# Reshaping a nanobody surface against a bacterial RidA family protein

The target is a RidA family protein from bacteria, and the sequence shown may be one domain of it. Proteins of this family are known for clearing reactive enamine and imine intermediates.

Target sequence: MTIQKTGRIDSWGPKIFLGSAAGDIASVCLTAPDKSEDFAGQTRGILAVIDDLLGQMGSDRGQLLSAQVWLADIADWPAFVPLWNDWINNNAPPGLSVVQMSASRRDSMLEIRVWAARADQTQG

The binder is a nanobody, numbered sequentially along its chain.

Starting binder: EVKLVESGGGLVQPGGSLRLSCAASGSVGRIVLMGWYRQTPGKQRDLVADISSSGYAYYGDSVKGRFTISRDNTKNTVYLQMNSLKPEDTAVYYCYGLPLEDGSYWGQGTQVTVSS

Here is the predicted structure of the unmutated complex.
């Protein structure tokens, strides 16, 4: 089984790849690339990276199976909803969980993990 | 290091059009979003528009329907077509680029002035 990895992070923290895929399934998980942004900026940045890495792995936002969202402050839920709905923008939304959590960095306002099916991988 | 260079600003009459462009150069890794913010004196910087490497665009409410953002990934360049310009669009427009980590890249800004 071949594991594809993309989105290497090699800086000060744990060395990771933000995206990985095997067989019919891809996963992306991250906090915002720029934590100086406000909540909407951090959210859009995360969603943009998800788009990019899913694309590299033969998937897209229309193939999501599951999304987990961790908010640093649940009061941001009303701001999250319209950003998510605009981004999902079709009739194939995933199962969604949104919960509050305390991040390791105070300036992280949210983290998102997605699992997605891969196009053209169904034969394997 | 990444450098963002804007062009295309200037003076235009109400109802007119301008096209901004911004090119990234240097040790450019993956830039997942490119776009523009704008700022008037004494106000916070506002998102105008951005576009992902996959071509998904987002627009601020005040510019929807009038501005169109596009991107050429092979040139690491983003474009903003600004139509039906209003005096309220007068601002310094800053290009930005979002990598996978470690903050954003910013240009030095280009002035757009909409005045008769």
């Amino acid at each position: 089984m071949t594991i594809q990895k993309t989105g290497r992070i090699d800086s000060w923290g744990p060395k990771i790849f933000l995206g990985s895929a095997a067989g019919d399934i891809a996963s992306v998980c991250l906090t915002a690339p720029d934590k100086s942004e406000d909540f909407a900026g951090q959210t859009r940045g995360i969603l943009a990276v998800i788009d990019d890495l899913l694309g590299q792995m033969g998937s897209d936002r229309g193939q999501l199976l599951s999304a987990q969202v961790w908010l640093a402050d649940i009061a941001d839920w009303p701001a999250f909803v319209p950003l998510w709905n605009d981004w999902i923008n079709n009739n194939a939304p995933p199962g969604l969980s949104v919960v509050q959590m305390s991040a390791s960095r105070r300036d992280s306002m949210l983290e998102i993990r997605v699992w997605a099916a891969r196009a053209d991988q169904t034969q394997g | 290091e990444v450098k963002l260079v804007e062009s295309g600003g200037g003076l235009v009459q109400p109802g007119g059009s301008l096209r901004l462009s911004c090119a990234a150069s240097g040790s450019v890794g993956r830039i997942v979003l490119m776009g523009w913010y704008r700022q008037t004196p004494g106000k916070q910087r506002d998102l105008v528009a951005d576009i992902s490497s996959s071509g998904y665009a987002y627009y601020g409410d005040s510019v929807k329907g009038r501005f169109t953002i596009s991107r050429d990934n092979t040139k690491n360049t983003v474009y903003l077509q600004m139509n039906s310009l209003k005096p309220e669009d007068t601002a310094v427009y800053y290009c930005y680029g979002l990598p996978l980590e470690d903050g954003s890249y910013w240009g030095q800004g280009t002035q757009v002035t909409v005045s008769s």

The site combines a helical face (R44, G45, L47, A48, V49, D51, D52, Q56, L83, D86, W87) with nearby loops (G7 to S11, L18, P33, D34, E37, R61). It offers greasy patches among many acidic residues, with R44 and R61 as positive spots. The binder meets it with all three CDRs and a little framework.

No laboratory binding measurements were used here: every structure and every outcome is computed. Each variant was compared with the baseline, the best design so far. Its edits were kept only if the whole variant was predicted to bind better.

## 1. D102->E/S104->D

Relative to the baseline, D102->E/S104->D seemed to strongly disfavor complex formation in the prediction. In CDR3, binder D102 shared a backbone-to-backbone hydrogen bond with target P33, while S104 hydrogen-bonded to target D34. The variant had no reliable modelled pose. A likely contributor is repulsion between the new acid at 104 and D34.

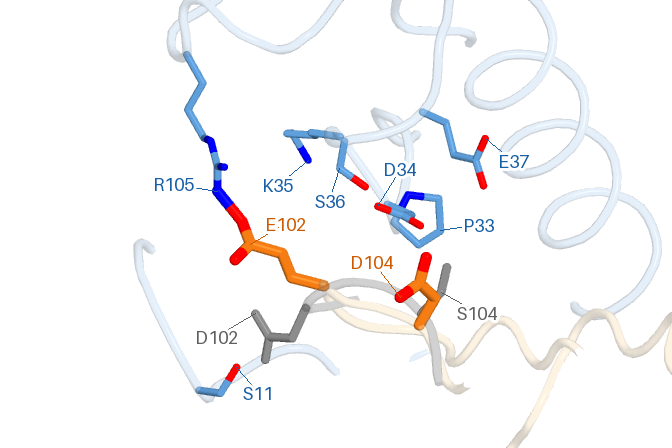
D102->E and S104->D near target P33, D34 and E37, with old side chains gray, new ones orange and target residues blue. Here and below, any dashes link polar atoms that lie close in one sampled model; the text goes by what most predictions agree on, which may be fewer bonds.

## 2. G103->Q/S104->D

The predicted effect of G103->Q/S104->D on binding was strongly detrimental. Binder G103, in CDR3, also made a backbone-to-backbone hydrogen bond with P33, beside S104 and its bonds to D34. Again the model could not place the variant dependably. Acid facing acid at 104 may have contributed, but the share due to Q103 is unknown.

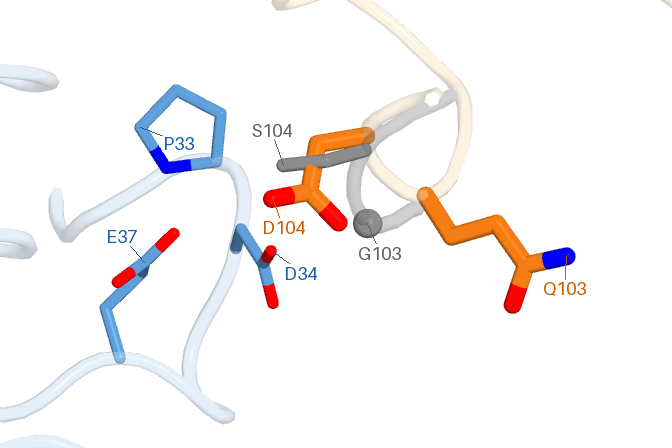
G103->Q and S104->D near target P33, D34 and E37.

## 3. L33->F/L100->R/S104->G

With L33->F/L100->R/S104->G, the binder was predicted to bind the target much less strongly. L33 in CDR1 had packed on target A48, and L100 in CDR3 on G7 and V49. No trustworthy pose emerged for the variant. Putting a charged arginine where leucine had met greasy V49 probably hurt, though three edits changed together.

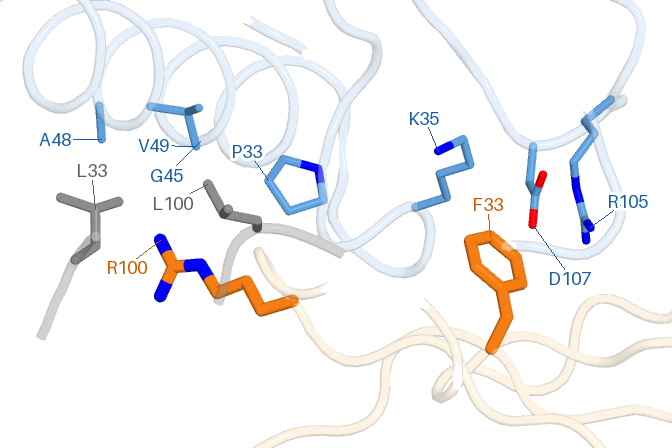
L33->F and L100->R near target P33, A48 and V49.

## 4. L98->V/L100->W/S104->K

Once L98->V/L100->W/S104->K was made, the binder was expected to grip the target far more loosely than the baseline did. V98 kept P33 but lost G45. W100 kept G7 and exchanged V49 for L53. K104 gained salt bridges with D34 and E37, yet the E101 bond to S11 and the D102 bond to P33 disappeared. Bulky tryptophan may have disturbed the loop; the new salt bridges evidently did not compensate.

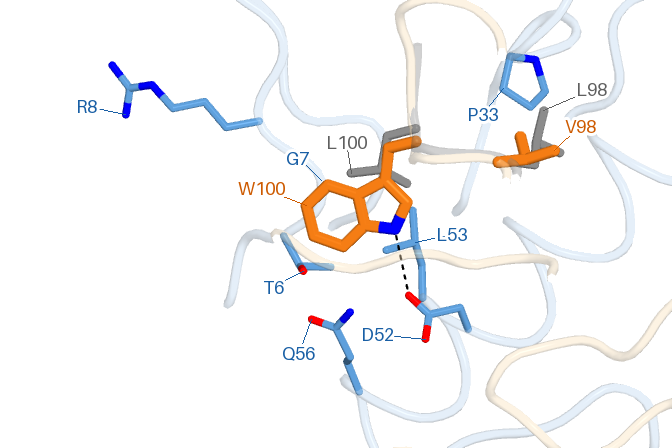
L98->V and L100->W near target G7, P33 and L53.

## 5. E101->K/G103->A

Relative to the baseline, E101->K/G103->A seemed to disfavor complex formation in the prediction. E101, in CDR3, had packed on target I9 and hydrogen-bonded to S11. K101 kept only the packing. A103 lost the P33 backbone bond, as did neighboring D102. Binder Y56 gained hydrogen bonds to D86 and the backbone of W87, but these apparently did not offset the CDR3 losses.

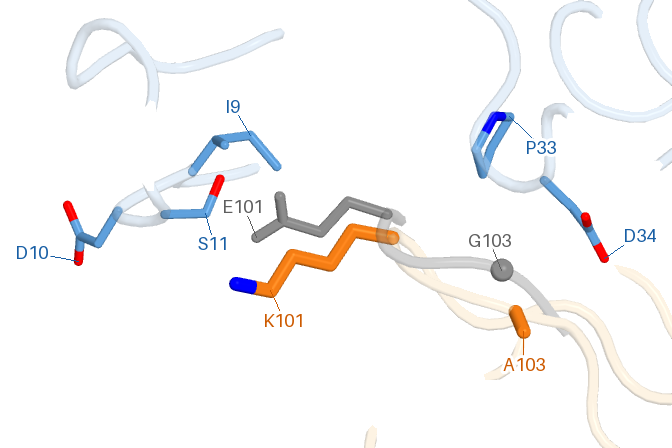
E101->K and G103->A near target I9, S11, P33 and D34.

## 6. V32->I/D50->A/S104->F

The predicted effect of V32->I/D50->A/S104->F on binding was strongly detrimental. V32 in CDR1 had packed on A48, V49 and D52, while D50 in CDR2 formed a salt bridge with target R44. The variant's pose was too uncertain to read. Alanine cannot pair with R44, and phenylalanine cannot replace the serine side chain's hydrogen bond to D34; either could have mattered.

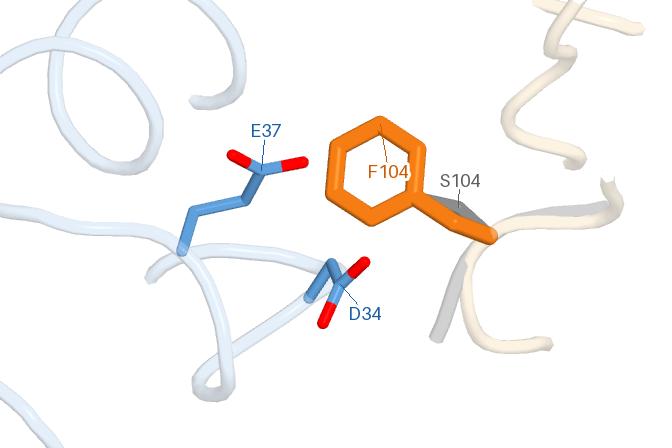
S104->F near target D34 and E37, with the variant laid onto the baseline's pose.

## 7. V32->P/S52->T/S53->T

With V32->P/S52->T/S53->T, the binder was predicted to bind about as strongly as before, so the baseline stayed. P32 kept V49 and D52 but lost A48, which T52 now packed on. In CDR2, T53 preserved the hydrogen bond to target D52 and added packing there. These small gains and losses may simply have balanced.

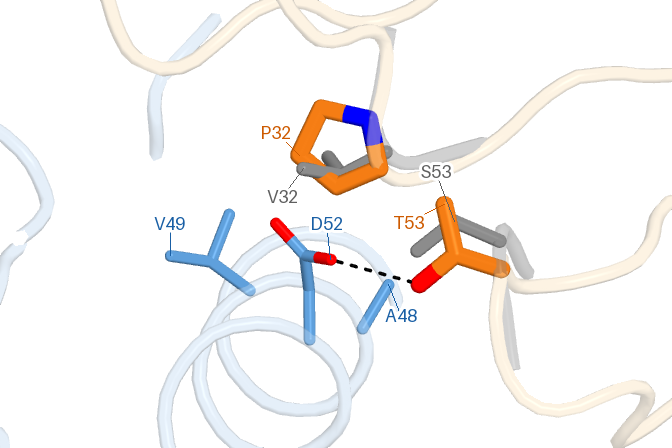
V32->P and S53->T near target A48, V49 and D52.

## 8. L33->R/D50->Y

Once L33->R/D50->Y was made, the binder was expected to grip the target more loosely than the baseline did. R33 still packed on A48, but Y50 had no lasting target contact, ending the salt bridge with R44. Packing by binder Y56, Y58 and L98 on R61, R44 and G45 also vanished. Losing the negative charge opposite R44 is a plausible cause.

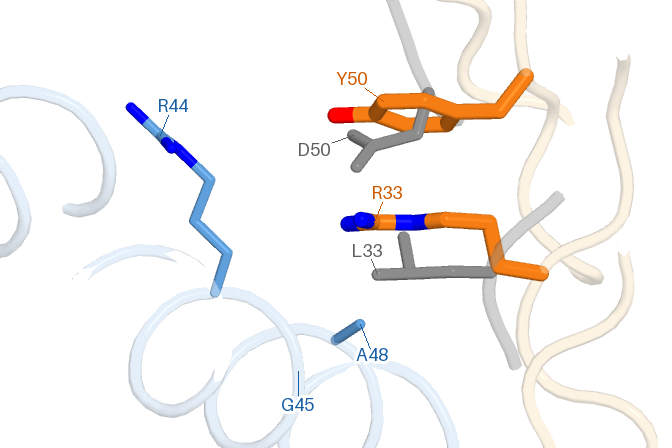
L33->R and D50->Y near target R44, G45 and A48.

## 9. S53->T/L100->I

Relative to the baseline, S53->T/L100->I seemed to favor complex formation in the prediction, and both edits were carried forward. T53 kept its hydrogen bond to D52 and packed there too. I100 held G7 and V49 while adding I9 and L18. The broader greasy contact probably helped, although the two edits were not separated.

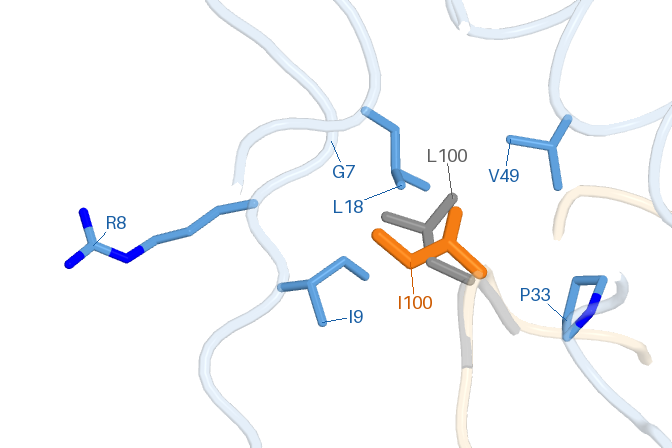
L100->I near target G7, I9, L18 and V49.

## 10. V32->P/Y56->F/E101->Q

The predicted effect of V32->P/Y56->F/E101->Q on binding was favorable, and all three edits joined the baseline. P32 retained A48, V49 and D52. F56 gave up the tyrosine's hydrogen bond to D86 but packed on D86, R61 and W87. Q101 kept I9 and lost the bond to S11. Aromatic packing at 56 may have outweighed the lost polar contacts.

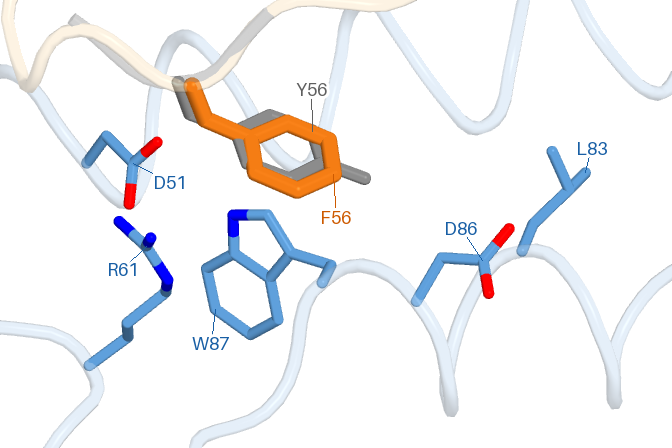
Y56->F near target R61, D86 and W87.

## 11. S52->K/D102->A

With S52->K/D102->A, the binder was predicted to bind the target much less strongly. Baseline S52, in CDR2, packed on A48 and D51 and hydrogen-bonded to D51; D102 held P33 through its backbone. The variant lacked a dependable pose. Lysine's charge could suit D51, so the contacts do not explain this result.

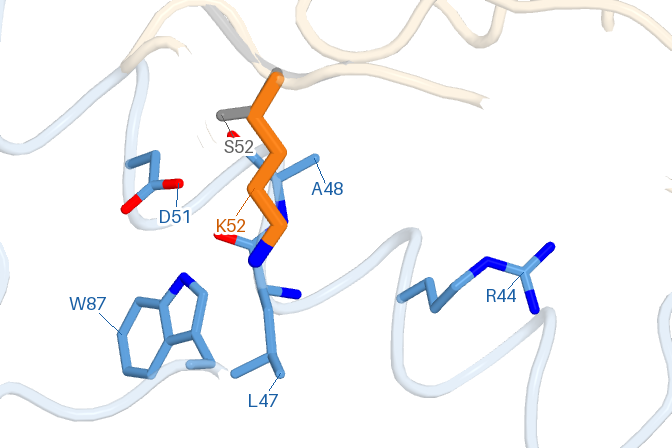
S52->K near target A48 and D51, with the variant laid onto the baseline's pose.

## 12. Y96->N/I100->V/G103->S

Once Y96->N/I100->V/G103->S was made, the binder was expected to grip the target far more loosely than the baseline did. Y96 had only grazed R44, and N96 lost even that. V100 made just slight contact with L18, P33 and V49, while S103 lost its bond to P33. Valine's smaller side chain probably filled the greasy pocket less well.

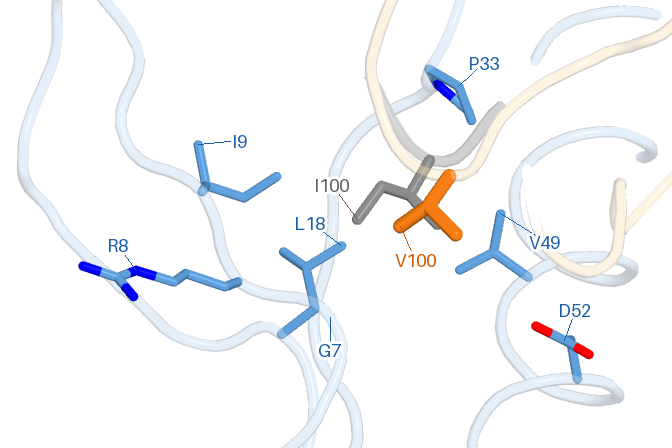
I100->V near target G7, I9, L18, P33 and V49.

## 13. Y58->F/S104->T

Relative to the baseline, Y58->F/S104->T seemed to favor complex formation in the prediction, and both edits were carried forward. F58, in CDR2, kept its packing on R44 and reached L83. T104 kept the hydrogen bond to D34 and added one from its backbone. L33 also began packing on R44. Phenylalanine's less polar ring suits L83, a likely part of the gain.

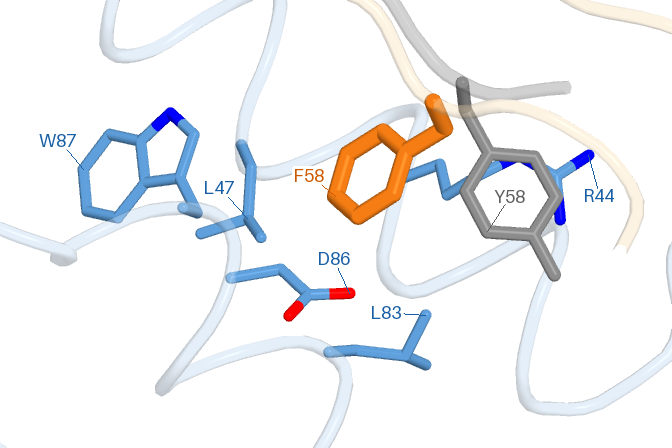
Y58->F near target R44, L83 and W87.

## 14. R30->I/F56->L

The predicted effect of R30->I/F56->L on binding was strongly detrimental. R30 in CDR1 had formed a salt bridge with target D52, and F56 had packed on R61, D86 and W87. No pose could be trusted for the variant. Isoleucine cannot pair with D52, and leucine lacks an aromatic ring; either loss may have counted.

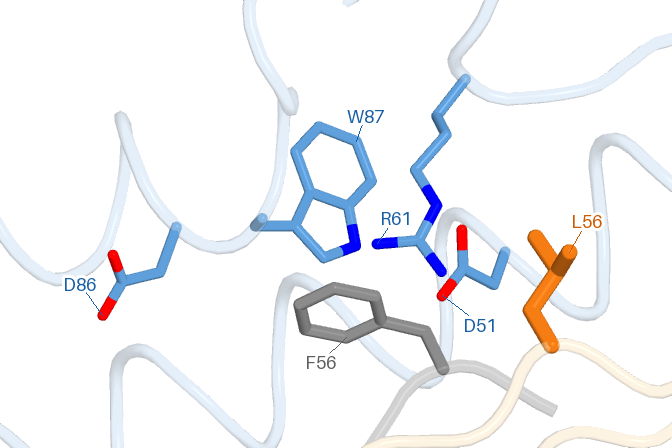
F56->L near target R61, D86 and W87.

## 15. D50->R/F56->I

With D50->R/F56->I, the binder was predicted to bind the target much less strongly. The edits replaced the acid paired with R44 and the ring packed on R61, D86 and W87. The model settled on no dependable arrangement. Arginine facing arginine would repel, a likely contributor, but the loss of the ring cannot be separated from it.

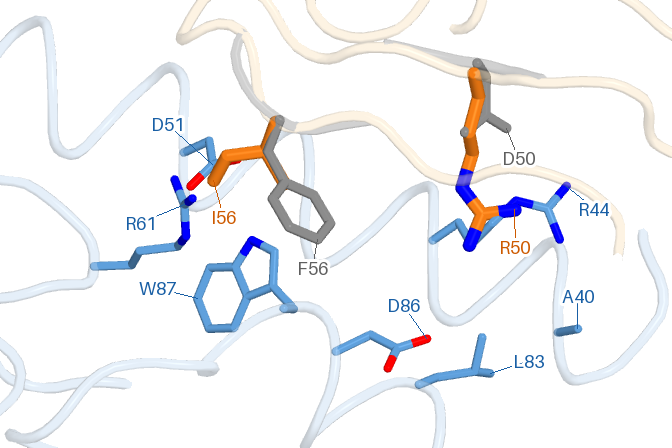
D50->R and F56->I near target R44, R61, D86 and W87, with the variant laid onto the baseline's pose.

## 16. F58->I/L98->F/G103->P

Once F58->I/L98->F/G103->P was made, the binder was expected to grip the target far more loosely than the baseline did. F58 had packed on R44 and L83, L98 on P33 and G45, and G103 had bonded to P33. The variant's placement was unreliable. Proline has no backbone NH to donate and is rigid, so it may have upset the loop.

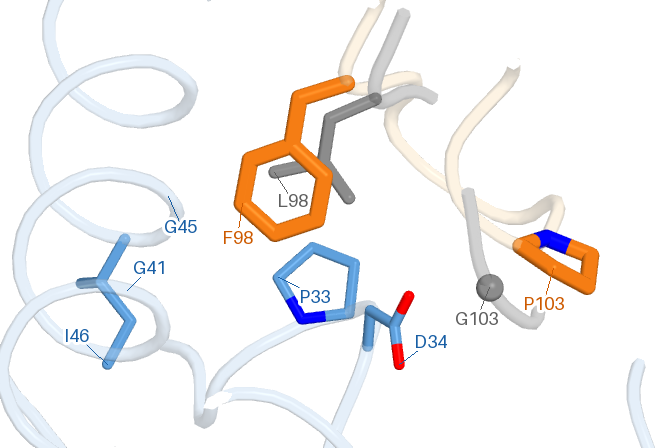
L98->F and G103->P near target P33, D34 and G45.

## 17. L33->M/G103->K

Relative to the baseline, L33->M/G103->K seemed to leave complex formation unaffected in the prediction, and the baseline stayed. M33 kept R44 and A48 and added G45. K103 lost the P33 bond and found no lasting partner, while P32 let go of A48. The extra methionine packing may have offset these losses.

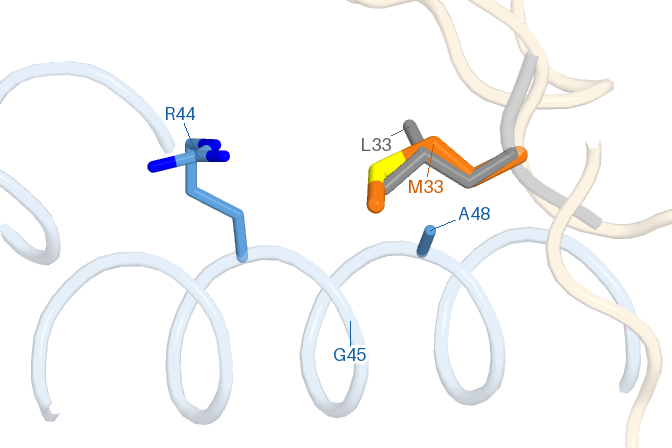
L33->M near target R44, G45 and A48.

## The final design

The best design overall was the baseline set by variant 13. It carries V32->P, S53->T, Y56->F, Y58->F, L100->I, E101->Q and S104->T, and is predicted to bind far better than the starting binder.

Final binder: EVKLVESGGGLVQPGGSLRLSCAASGSVGRIPLMGWYRQTPGKQRDLVADISTSGFAFYGDSVKGRFTISRDNTKNTVYLQMNSLKPEDTAVYYCYGLPIQDGTYWGQGTQVTVSS

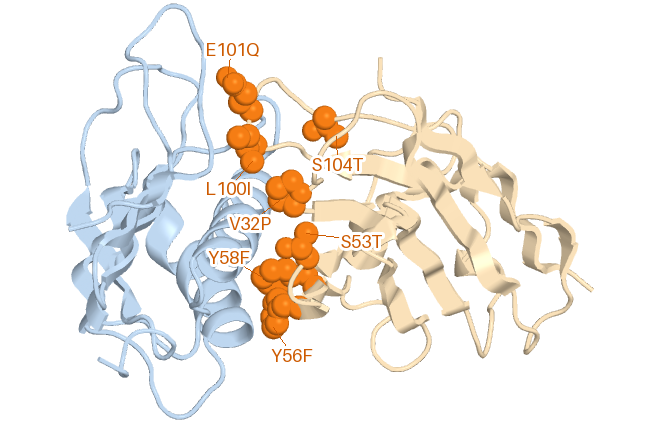
The whole final complex, with the target pale blue, the binder pale orange and the side chains that differ from the start as orange spheres.

## What this target wants from a binder

The predictions favor a greasy CDR3 anchor at position 100. Isoleucine fits beside target G7, I9 and V49, while variants with arginine, tryptophan or valine there fared much worse, always alongside other edits. Leucine at 98 is worth keeping against P33 and G45.

In CDR2, they favor phenylalanine at 56 against R61, D86 and W87, and at 58 against R44 and L83. Variants with branched aliphatic replacements did badly, though never in isolation. An acid at 50 suits target R44: alanine, tyrosine and arginine all appeared in losing variants. Threonine at 53 keeps its bond to D52 and looks at least tolerated.

In CDR1, R30 is best kept for its salt bridge with D52. Proline at 32 is acceptable, and position 33 tolerates methionine.

At 104, a small hydroxyl side chain, serine or threonine, suits D34. Acid there is best avoided, and lysine's salt bridges did not rescue its variant. D102 is safest unchanged, though its backbone contact does not explain why. G103 is less clear: most replacements accompanied losses, yet lysine was tolerated alongside methionine at 33. At 101, glutamine serves well without the S11 bond, whereas lysine appeared in a weaker variant.